Biochemist: What makes this site a hard one? The target is a calycin-like beta-barrel protein from Dysgonomonas, and the sequence here may be only one domain of it.

Structural biologist: It mixes chemistries at close quarters. A mostly greasy loop runs beside strands rich in threonine, with acids and a lysine nearby. A binder has to bury oily side chains while still giving the polar and charged groups partners.

Biochemist: These are the two chains we start from.
Target: MKAISKIFGLMLTIAVAFSSCGGDDDNGDGKSEYTLKDAICKYSHDLGIASAGAQTITLQTTTNLDDMLKGYDYVAPITGGTMNLTKVTSIEIVGLKEGVVLQKFSLTINGVTKEFGDITTAKIELYNDVNLEYFKNVFNTMVSQKKLIVSATFTPSSKITDADALKVNFAFNGNFTYRK
Starting binder, a three-helix minibinder: ESRTLRQAREIRRAVRRGMRLNRWQKEELRQVYAVLVIFREKYRAEGTPEAREDIREIRRSRRVIREILRMA

The predicted pose of the binder on its target:
């Protein structure tokens, strides 16, 4: 059996590390910069429509960053952000019944795809190096594009009887900046 | 060599050549530097030869990242 190093892929994308994205290019317009620390960016993706049987299903939704941060008291556009990699962040599949497998489950978020294989548990382990790299990259695209475009693809192993309750929930912890 | 270590070395090389990092890139480096501790402790608990190699890669990666942050 071949051991696989689990720290591959944790790192900065070279494009992100060397791009001039972010809020450092302001021109001294008299506004102050503020930080929204430890903000929880929440998103829920309904998978319920997939109950149409054992066929491969693809479902796509779009949400804006400001909508995911709606509960926070700020009044200006987000100009940048960094994911808090050591703080609580969760990815959960809600409503998955015992014995049901989401086969060949994959996510495509802002054009970045990850295959998760067969999903049998409610929680996706985040402190897995492949998963953390993926969601770190997703977070960076979210800040850059100010939105998430999320597609979920899977083949359920059996008919899902409460399809409206089946969801993928994301919660990212981040520090965000805005200027006012 | 892991992708993490390779990328860190590439960034160090660019910074040595005069590339400047903005504050978001520096903060991202700080976040990776910190989270590698979580992985190191996880691998210490495993105790396998494979985990020990992963710990060595983490140590090298953290050293390179620390050097980058000193230069920036």
């Amino acid at each position: 059996m071949k051991a696989i190093s689990k720290i591959f892929g944790l790192m900065l994308t070279i494009a992100v590390a060397f791009s001039s994205c972010g809020g450092d290019d302001d021109n001294g317009d008299g506004k102050s910069e503020y930080t929204l620390k430890d903000a929880i960016c929440k998103y829920s993706h309904d998978l319920g429509i997939a109950s149409a049987g054992a066929q491969t299903i693809t479902l796509q939704t779009t949400t804006n960053l400001d909508d995911m941060l709606k509960g926070y008291d700020y009044v200006a556009p987000i100009t940048g952000g960094t994911m808090n990699l050591t703080k609580v962040t969760s990815i959960e599949i809600v409503g998955l019944k015992e014995g049901v497998v989401l086969q060949k489950f994959s996510l495509t978020i802002n054009g970045v795809t990850k295959e998760f294989g067969d999903i049998t548990t409610a929680k996706i382990e985040l402190y897995n190096d492949v998963n953390l790299e993926y969601f770190k990259n997703v977070f960076n695209t979210m800040v850059s594009q100010k939105k998430l475009i999320v597609s979920a693809t899977f083949t359920p192993s059996s008919k899902i009887t409460d399809a409206d309750a089946l969801k993928v929930n994301f919660a990212f912890n981040g520090n965000f900046t805005y200027r006012k | 060599e892991s992708r993490t270590l390779r990328q860190a070395r590439e960034i160090r090389r660019a910074v040595r050549r005069g590339m400047r990092l903005n504050r978001w890139q520096k903060e991202e480096l700080r976040q990776v530097y910190a989270v590698l501790v979580i992985f190191r402790e996880k691998y210490r608990a495993e105790g396998t030869p494979e985990a020990r190699e992963d710990i060595r890669e983490i140590r090298r990666s953290r050293r390179v990242i620390r050097e980058i942050l000193r230069m920036a």

Structural biologist: Everything we say about structure and binding here is computed; none of it has been measured at the bench. Each design is compared with the working design, the best so far.

Biochemist: Begin with R23H plus L36V, both on the binder's helix 2. What happens?

Structural biologist: The pair is predicted to be damaging, so the start remains the working design. R23 forms modelled salt bridges with the target's D24 and E33, while L36 only grazes L10. The new side chains have no reliable placement. Histidine is mostly neutral, so weaker pairing with those acids is a likely reason, though L36V could contribute.

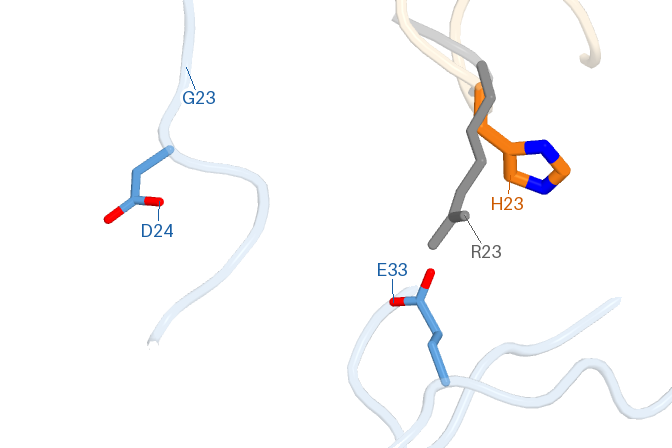
Close-up of R23H, with the old side chain gray, the new one orange and the target's G23, D24 and E33 blue. Each close-up shows one of several predicted models, with close polar atoms joined by dashes; some don't hold up in repeat predictions, and the text doesn't count them.

Biochemist: Next is E28F plus A34N, again on helix 2.

Structural biologist: That design is much less likely to bind, by the model, and is dropped. E28 lies against the target's L12 and K136 and has a salt bridge to K136; A34 makes only slight contact with T86. Phenylalanine has no charge to offer K136, which may be the problem, but the two changes aren't separated.

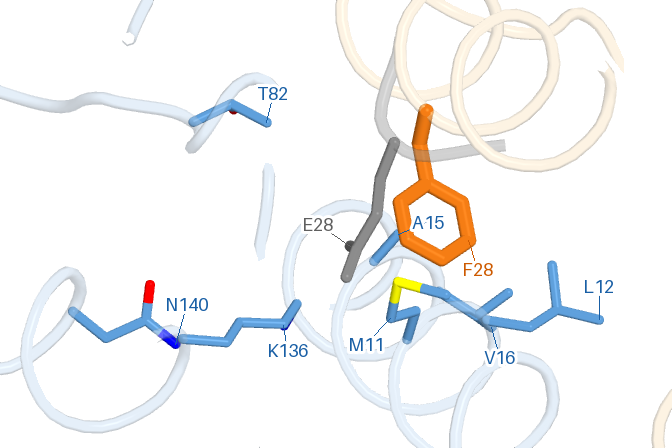
Close-up of E28F, with the target's M11, L12, A15, V16, T82, K136 and N140.

Biochemist: And E28I on helix 2 with I58W on helix 3?

Structural biologist: It is expected to hurt badly, and the working design stays put. I28 would also give up the charge that pairs with K136. I58 touches the target's I7, and swapping it for a bulky tryptophan may matter too. Neither new side chain is placed with confidence.

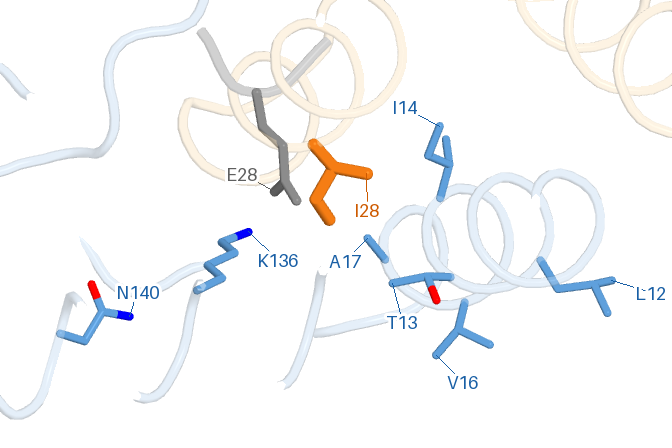
Close-up of E28I, with the target's L12, T13, I14, V16, A17, K136 and N140.

Biochemist: What about E28D by itself?

Structural biologist: This one is predicted to be tolerated, with essentially no change, so it isn't carried forward. D28 keeps the salt bridge to K136 and trades contact with L12 for contact with I14. Binder residue L29 also gains contact with M11. Retaining the negative charge probably explains the even result.

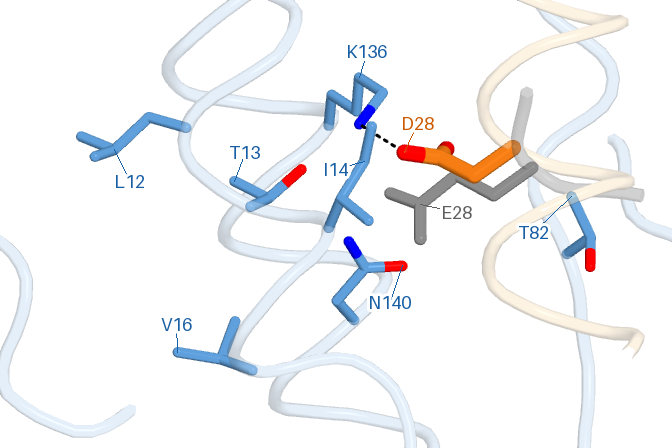
Close-up of E28D, with the target's L12, T13, I14, V16, T82, K136 and N140.

Biochemist: Now T4L on helix 1 together with E57M on helix 3.

Structural biologist: The pair is predicted to be advantageous and becomes the working design. T4 had a hydrogen bond to the backbone of the target's I7 and contact with M11; L4 instead nestles against F8 and L12. E57 had no steady partner, whereas M57 reaches F8, as L36 and F39 now do. More oily surface around F8 is a plausible cause, shared between the two changes.

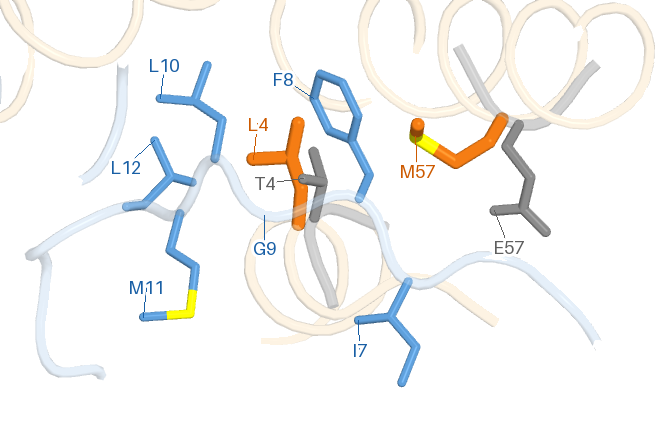
Close-up of T4L and E57M, with the target's I7, F8, G9, L10, M11 and L12.

Biochemist: Take three helix 2 changes from there: L29Q, F39R and K42N.

Structural biologist: Together they are predicted to be very harmful, and the design is set aside. L29 sits on the target's L12 and I14. F39 covers F8, Y127, N128, D129 and L132, and K42 bonds to the backbone of Y127. The likely trouble is polar or charged groups replacing two oily ones, but the individual shares are unknown.

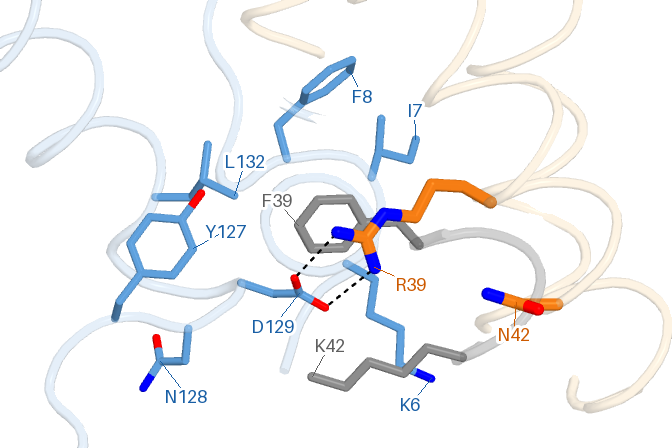
Close-up of F39R and K42N, with the target's K6, I7, F8, Y127, N128, D129 and L132.

Biochemist: How about L4N on helix 1, A34Y on helix 2 and D54A on helix 3?

Structural biologist: By the model, this design is far less likely to bind, so L4 stays. N4 gains a hydrogen bond to the backbone of the target's L12 but loses its packing on F8 and L12. The whole pose shifts: R3 leaves M11, and Q7 loses its contacts with L12. A polar side chain among oily neighbors may be to blame, while Y34 and A54 make only marginal contact.

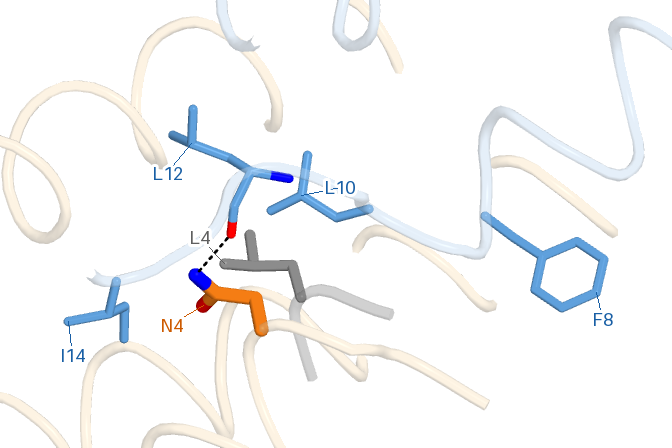
Close-up of L4N, with the target's F8, L10, L12 and I14.

Biochemist: Then W24T with Q31V, both on helix 2?

Structural biologist: The combination is expected to hurt severely and goes no further. W24 rests on the target's G80, G81, T82 and T177. Q31 touches N84 and L85, with hydrogen bonds to N84 and to the backbone of L85. Valine cannot make those side-chain hydrogen bonds, which could explain part of the loss; the effect of W24T is not isolated.

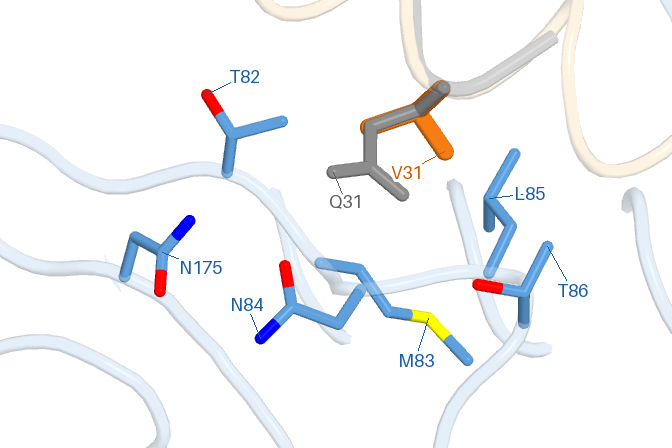
Close-up of Q31V, laid onto the earlier design's pose, with the target's T82, M83, N84, L85, T86 and N175.

Biochemist: Does E28D behave the same when Q31E joins it?

Structural biologist: No, the pair is predicted to be highly damaging, and both glutamate and glutamine stay. D28 keeps its salt bridge to K136 but loses hydrogen bonds to T13 that E28 makes in this working design. E31 still holds the backbone of L85 but no longer bonds to N84. Elsewhere, L4 leaves F8. The added negative charge at position 31 may be unwelcome, though the pairing leaves that open.

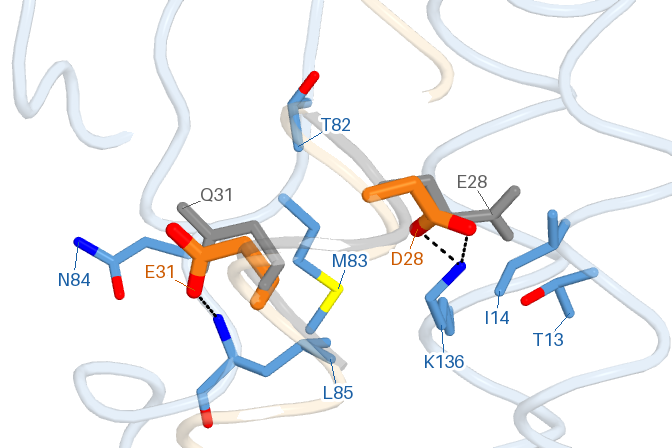
Close-up of E28D and Q31E, with the target's T13, I14, T82, M83, N84, L85 and K136.

Biochemist: Try E50P alone, on helix 3.

Structural biologist: It is predicted to be severely harmful, so E50 remains. This residue has no steady contact with the target before the change, and P50 has no dependable placement after it. The contacts don't explain the result. Proline can disturb a helix, so the binder's own fold is one possible cause.

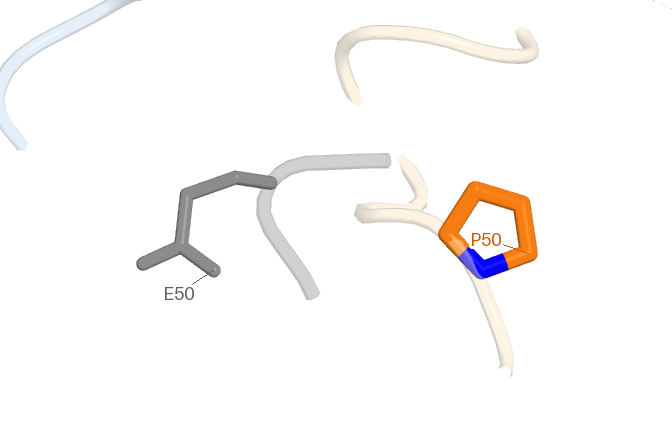
Close-up of E50P, laid onto the earlier design's pose, with no target residue close enough to be drawn.

Biochemist: What if E28Q is paired with Q31E?

Structural biologist: That is expected to be strongly detrimental, and the working design is unchanged. Q28 is neutral, so it cannot keep the salt bridge to K136, while E31 brings a negative charge beside N84 and L85. Moving the charge from one position to the other apparently doesn't suit this surface, but neither change is tested alone here.

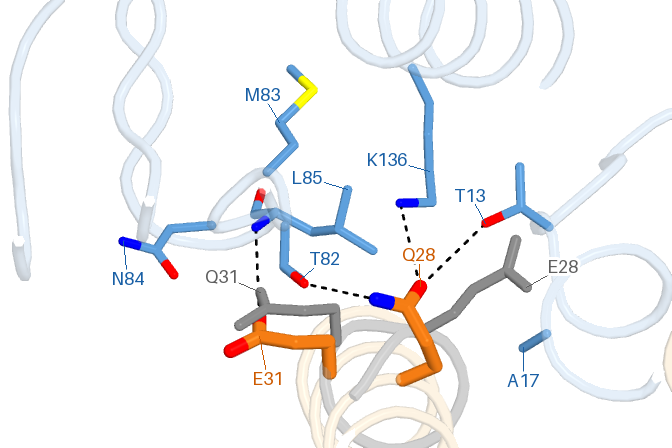
Close-up of E28Q and Q31E, with the target's T13, A17, T82, M83, N84, L85 and K136.

Biochemist: Return to position 24, with W24N as the only change.

Structural biologist: W24N is predicted to be helpful and is carried forward. The tryptophan's broad packing on G80, G81, T82 and T177 gives way to hydrogen bonds: N24 bonds to T82 and T177, and its backbone also bonds to T82. Nearby, R23 gains a bond to the backbone of E33, and E27 gains one to N175. A small polar side chain seems a better match for these threonines.

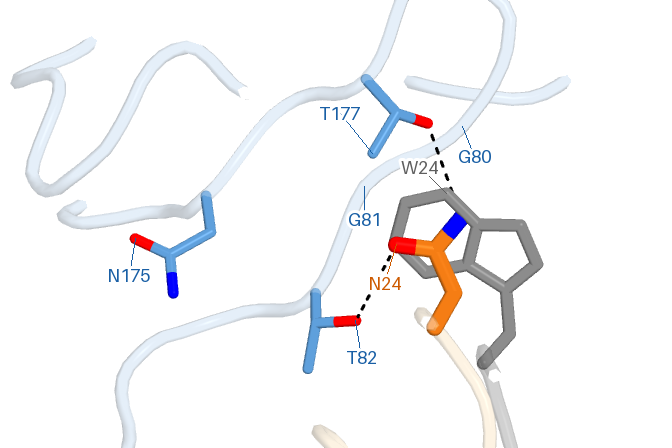
Close-up of W24N, with the target's G80, G81, T82, N175 and T177.

Biochemist: Now V35A on helix 2 with D54A on helix 3.

Structural biologist: The model expects a large loss, so the design is rejected. V35 packs on the target's L85, T86, Y127 and L132, but A35 keeps only L85. D54 also gives up its contact with K6. The smaller alanine probably leaves oily surface uncovered, though D54A may share the blame.

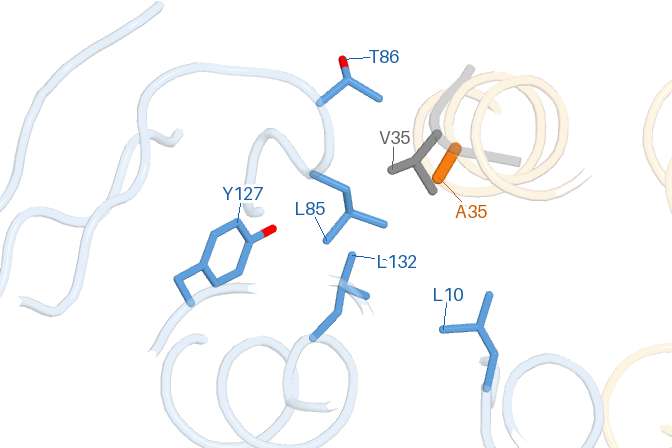
Close-up of V35A, with the target's L10, L85, T86, Y127 and L132.

Biochemist: And V35H, alongside S2Q in the opening loop and R3Y on helix 1?

Structural biologist: These three are predicted to be very damaging together, and none is kept. S2 has no steady contact, and R3 lies on M11. Histidine is more polar than valine, a doubtful fit for the oily patch under position 35. Without a confident placement, the shares can't be divided.

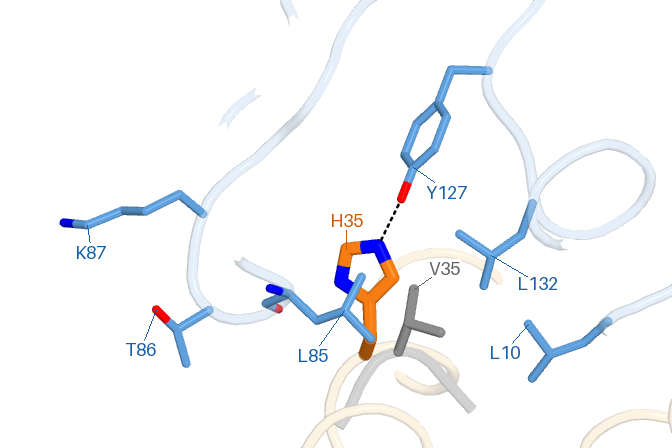
Close-up of V35H, with the target's L10, L85, T86, K87, Y127 and L132.

Biochemist: Consider A8V on helix 1 plus N24W, which restores the tryptophan.

Structural biologist: The design is much less likely to bind, by the model, and N24 stays. W24 regains packing on G80, G81 and T177 but gives up the hydrogen bonds to T82 and T177. I11 also loses L12, while A14 and M19 lose V16. Lost polar pairing fits the W24N result, although A8V may add to the harm.

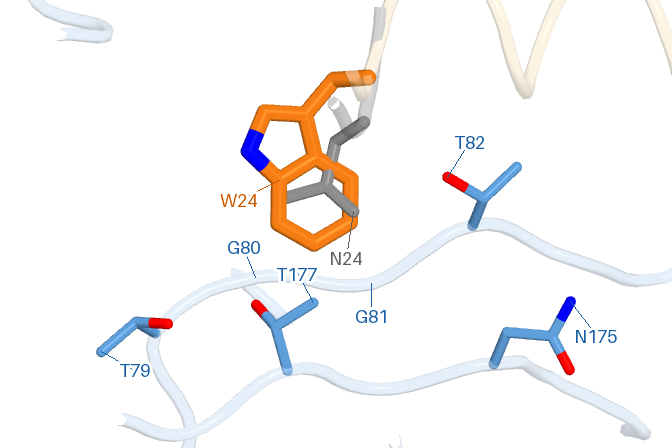
Close-up of N24W, with the target's T79, G80, G81, T82, N175 and T177.

Biochemist: Next, E10Q on helix 1 with E50P and D54T on helix 3.

Structural biologist: This trio is predicted to be beneficial and becomes the working design. Q10 still only brushes V16, P50 still has no steady partner, and T54 trades packing on K6 for faint contact with K6 and F8. The contacts don't account for the gain. E50P looks harmful alone in an earlier background, so its effect appears to depend on context.

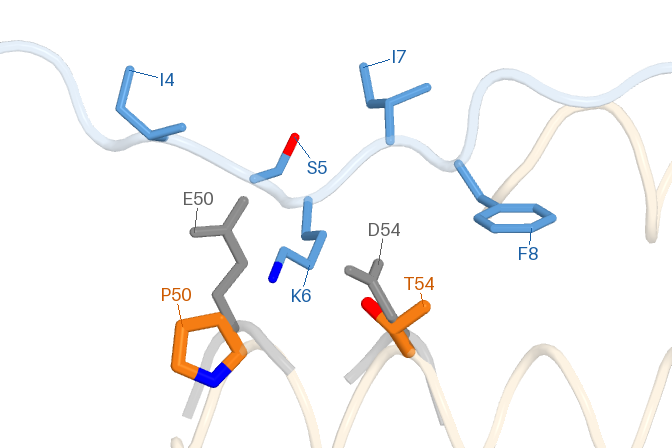
Close-up of D54T and E50P, with the target's I4, S5, K6, I7 and F8.

Biochemist: What does I38Y do on helix 2?

Structural biologist: As a lone change, it is predicted to be severely damaging, so I38 is retained. Isoleucine packs on the target's T86 and Y127, whereas Y38 has no trustworthy placement. Tyrosine's extra bulk and polar hydroxyl may not fit there.

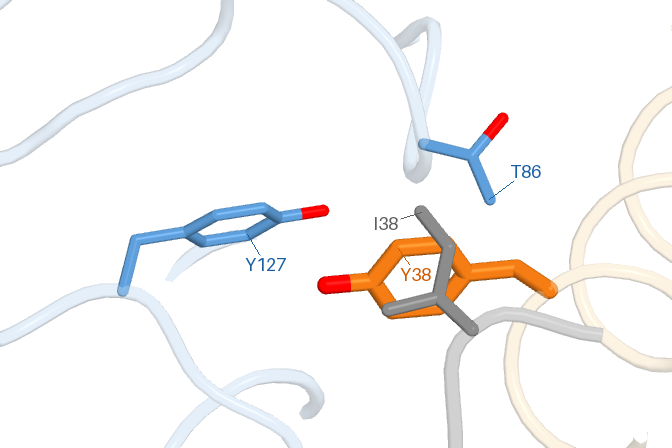
Close-up of I38Y, with the target's T86 and Y127.

Biochemist: Which sequence stands as the overall best?

Structural biologist: The one carrying T4L, E10Q, W24N, E50P, D54T and E57M, predicted to be a large improvement on the start, with a confidently modelled interface.
Final binder: ESRLLRQARQIRRAVRRGMRLNRNQKEELRQVYAVLVIFREKYRAEGTPPARETIRMIRRSRRVIREILRMA

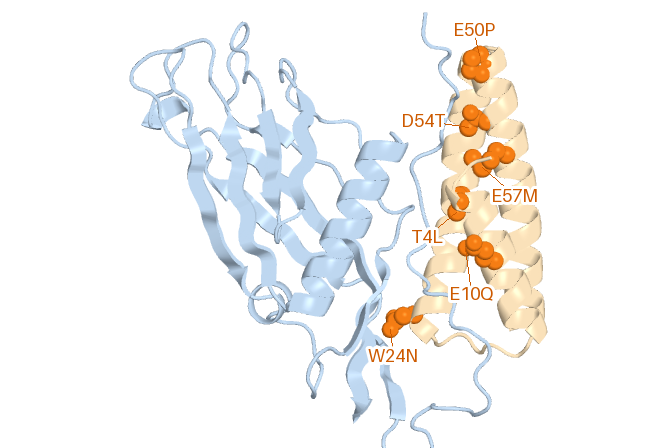
The whole final complex, with the target pale blue, the binder pale orange and the side chains that differ from the start as orange spheres.

Biochemist: So what does this target want from a binder?

Structural biologist: The predictions favor a helix 2 that does most of the work. Oily side chains suit L29, V35, I38 and F39, which cover L12 and I14 at one end and L85, Y127 and L132 at the other. Only I38 is tested alone. Leucine at 4 and methionine at 57 favor the F8 region, though their gain is shared.

Polar positions need closer matching. Position 24 favors a small amide that bonds to T82 and T177, the clearest single gain. Position 23 favors arginine facing E33, and 28 favors an acid facing K136: aspartate is tolerated alone, while the neutral replacements fail in company. Glutamine looks best at 31, but every change there came with another.

The predictions advise against putting polar groups on the oily patches, removing the charge at 28, or shrinking V35. They also urge caution with proline at 50, whose effect shifts with its background for reasons the contacts don't show.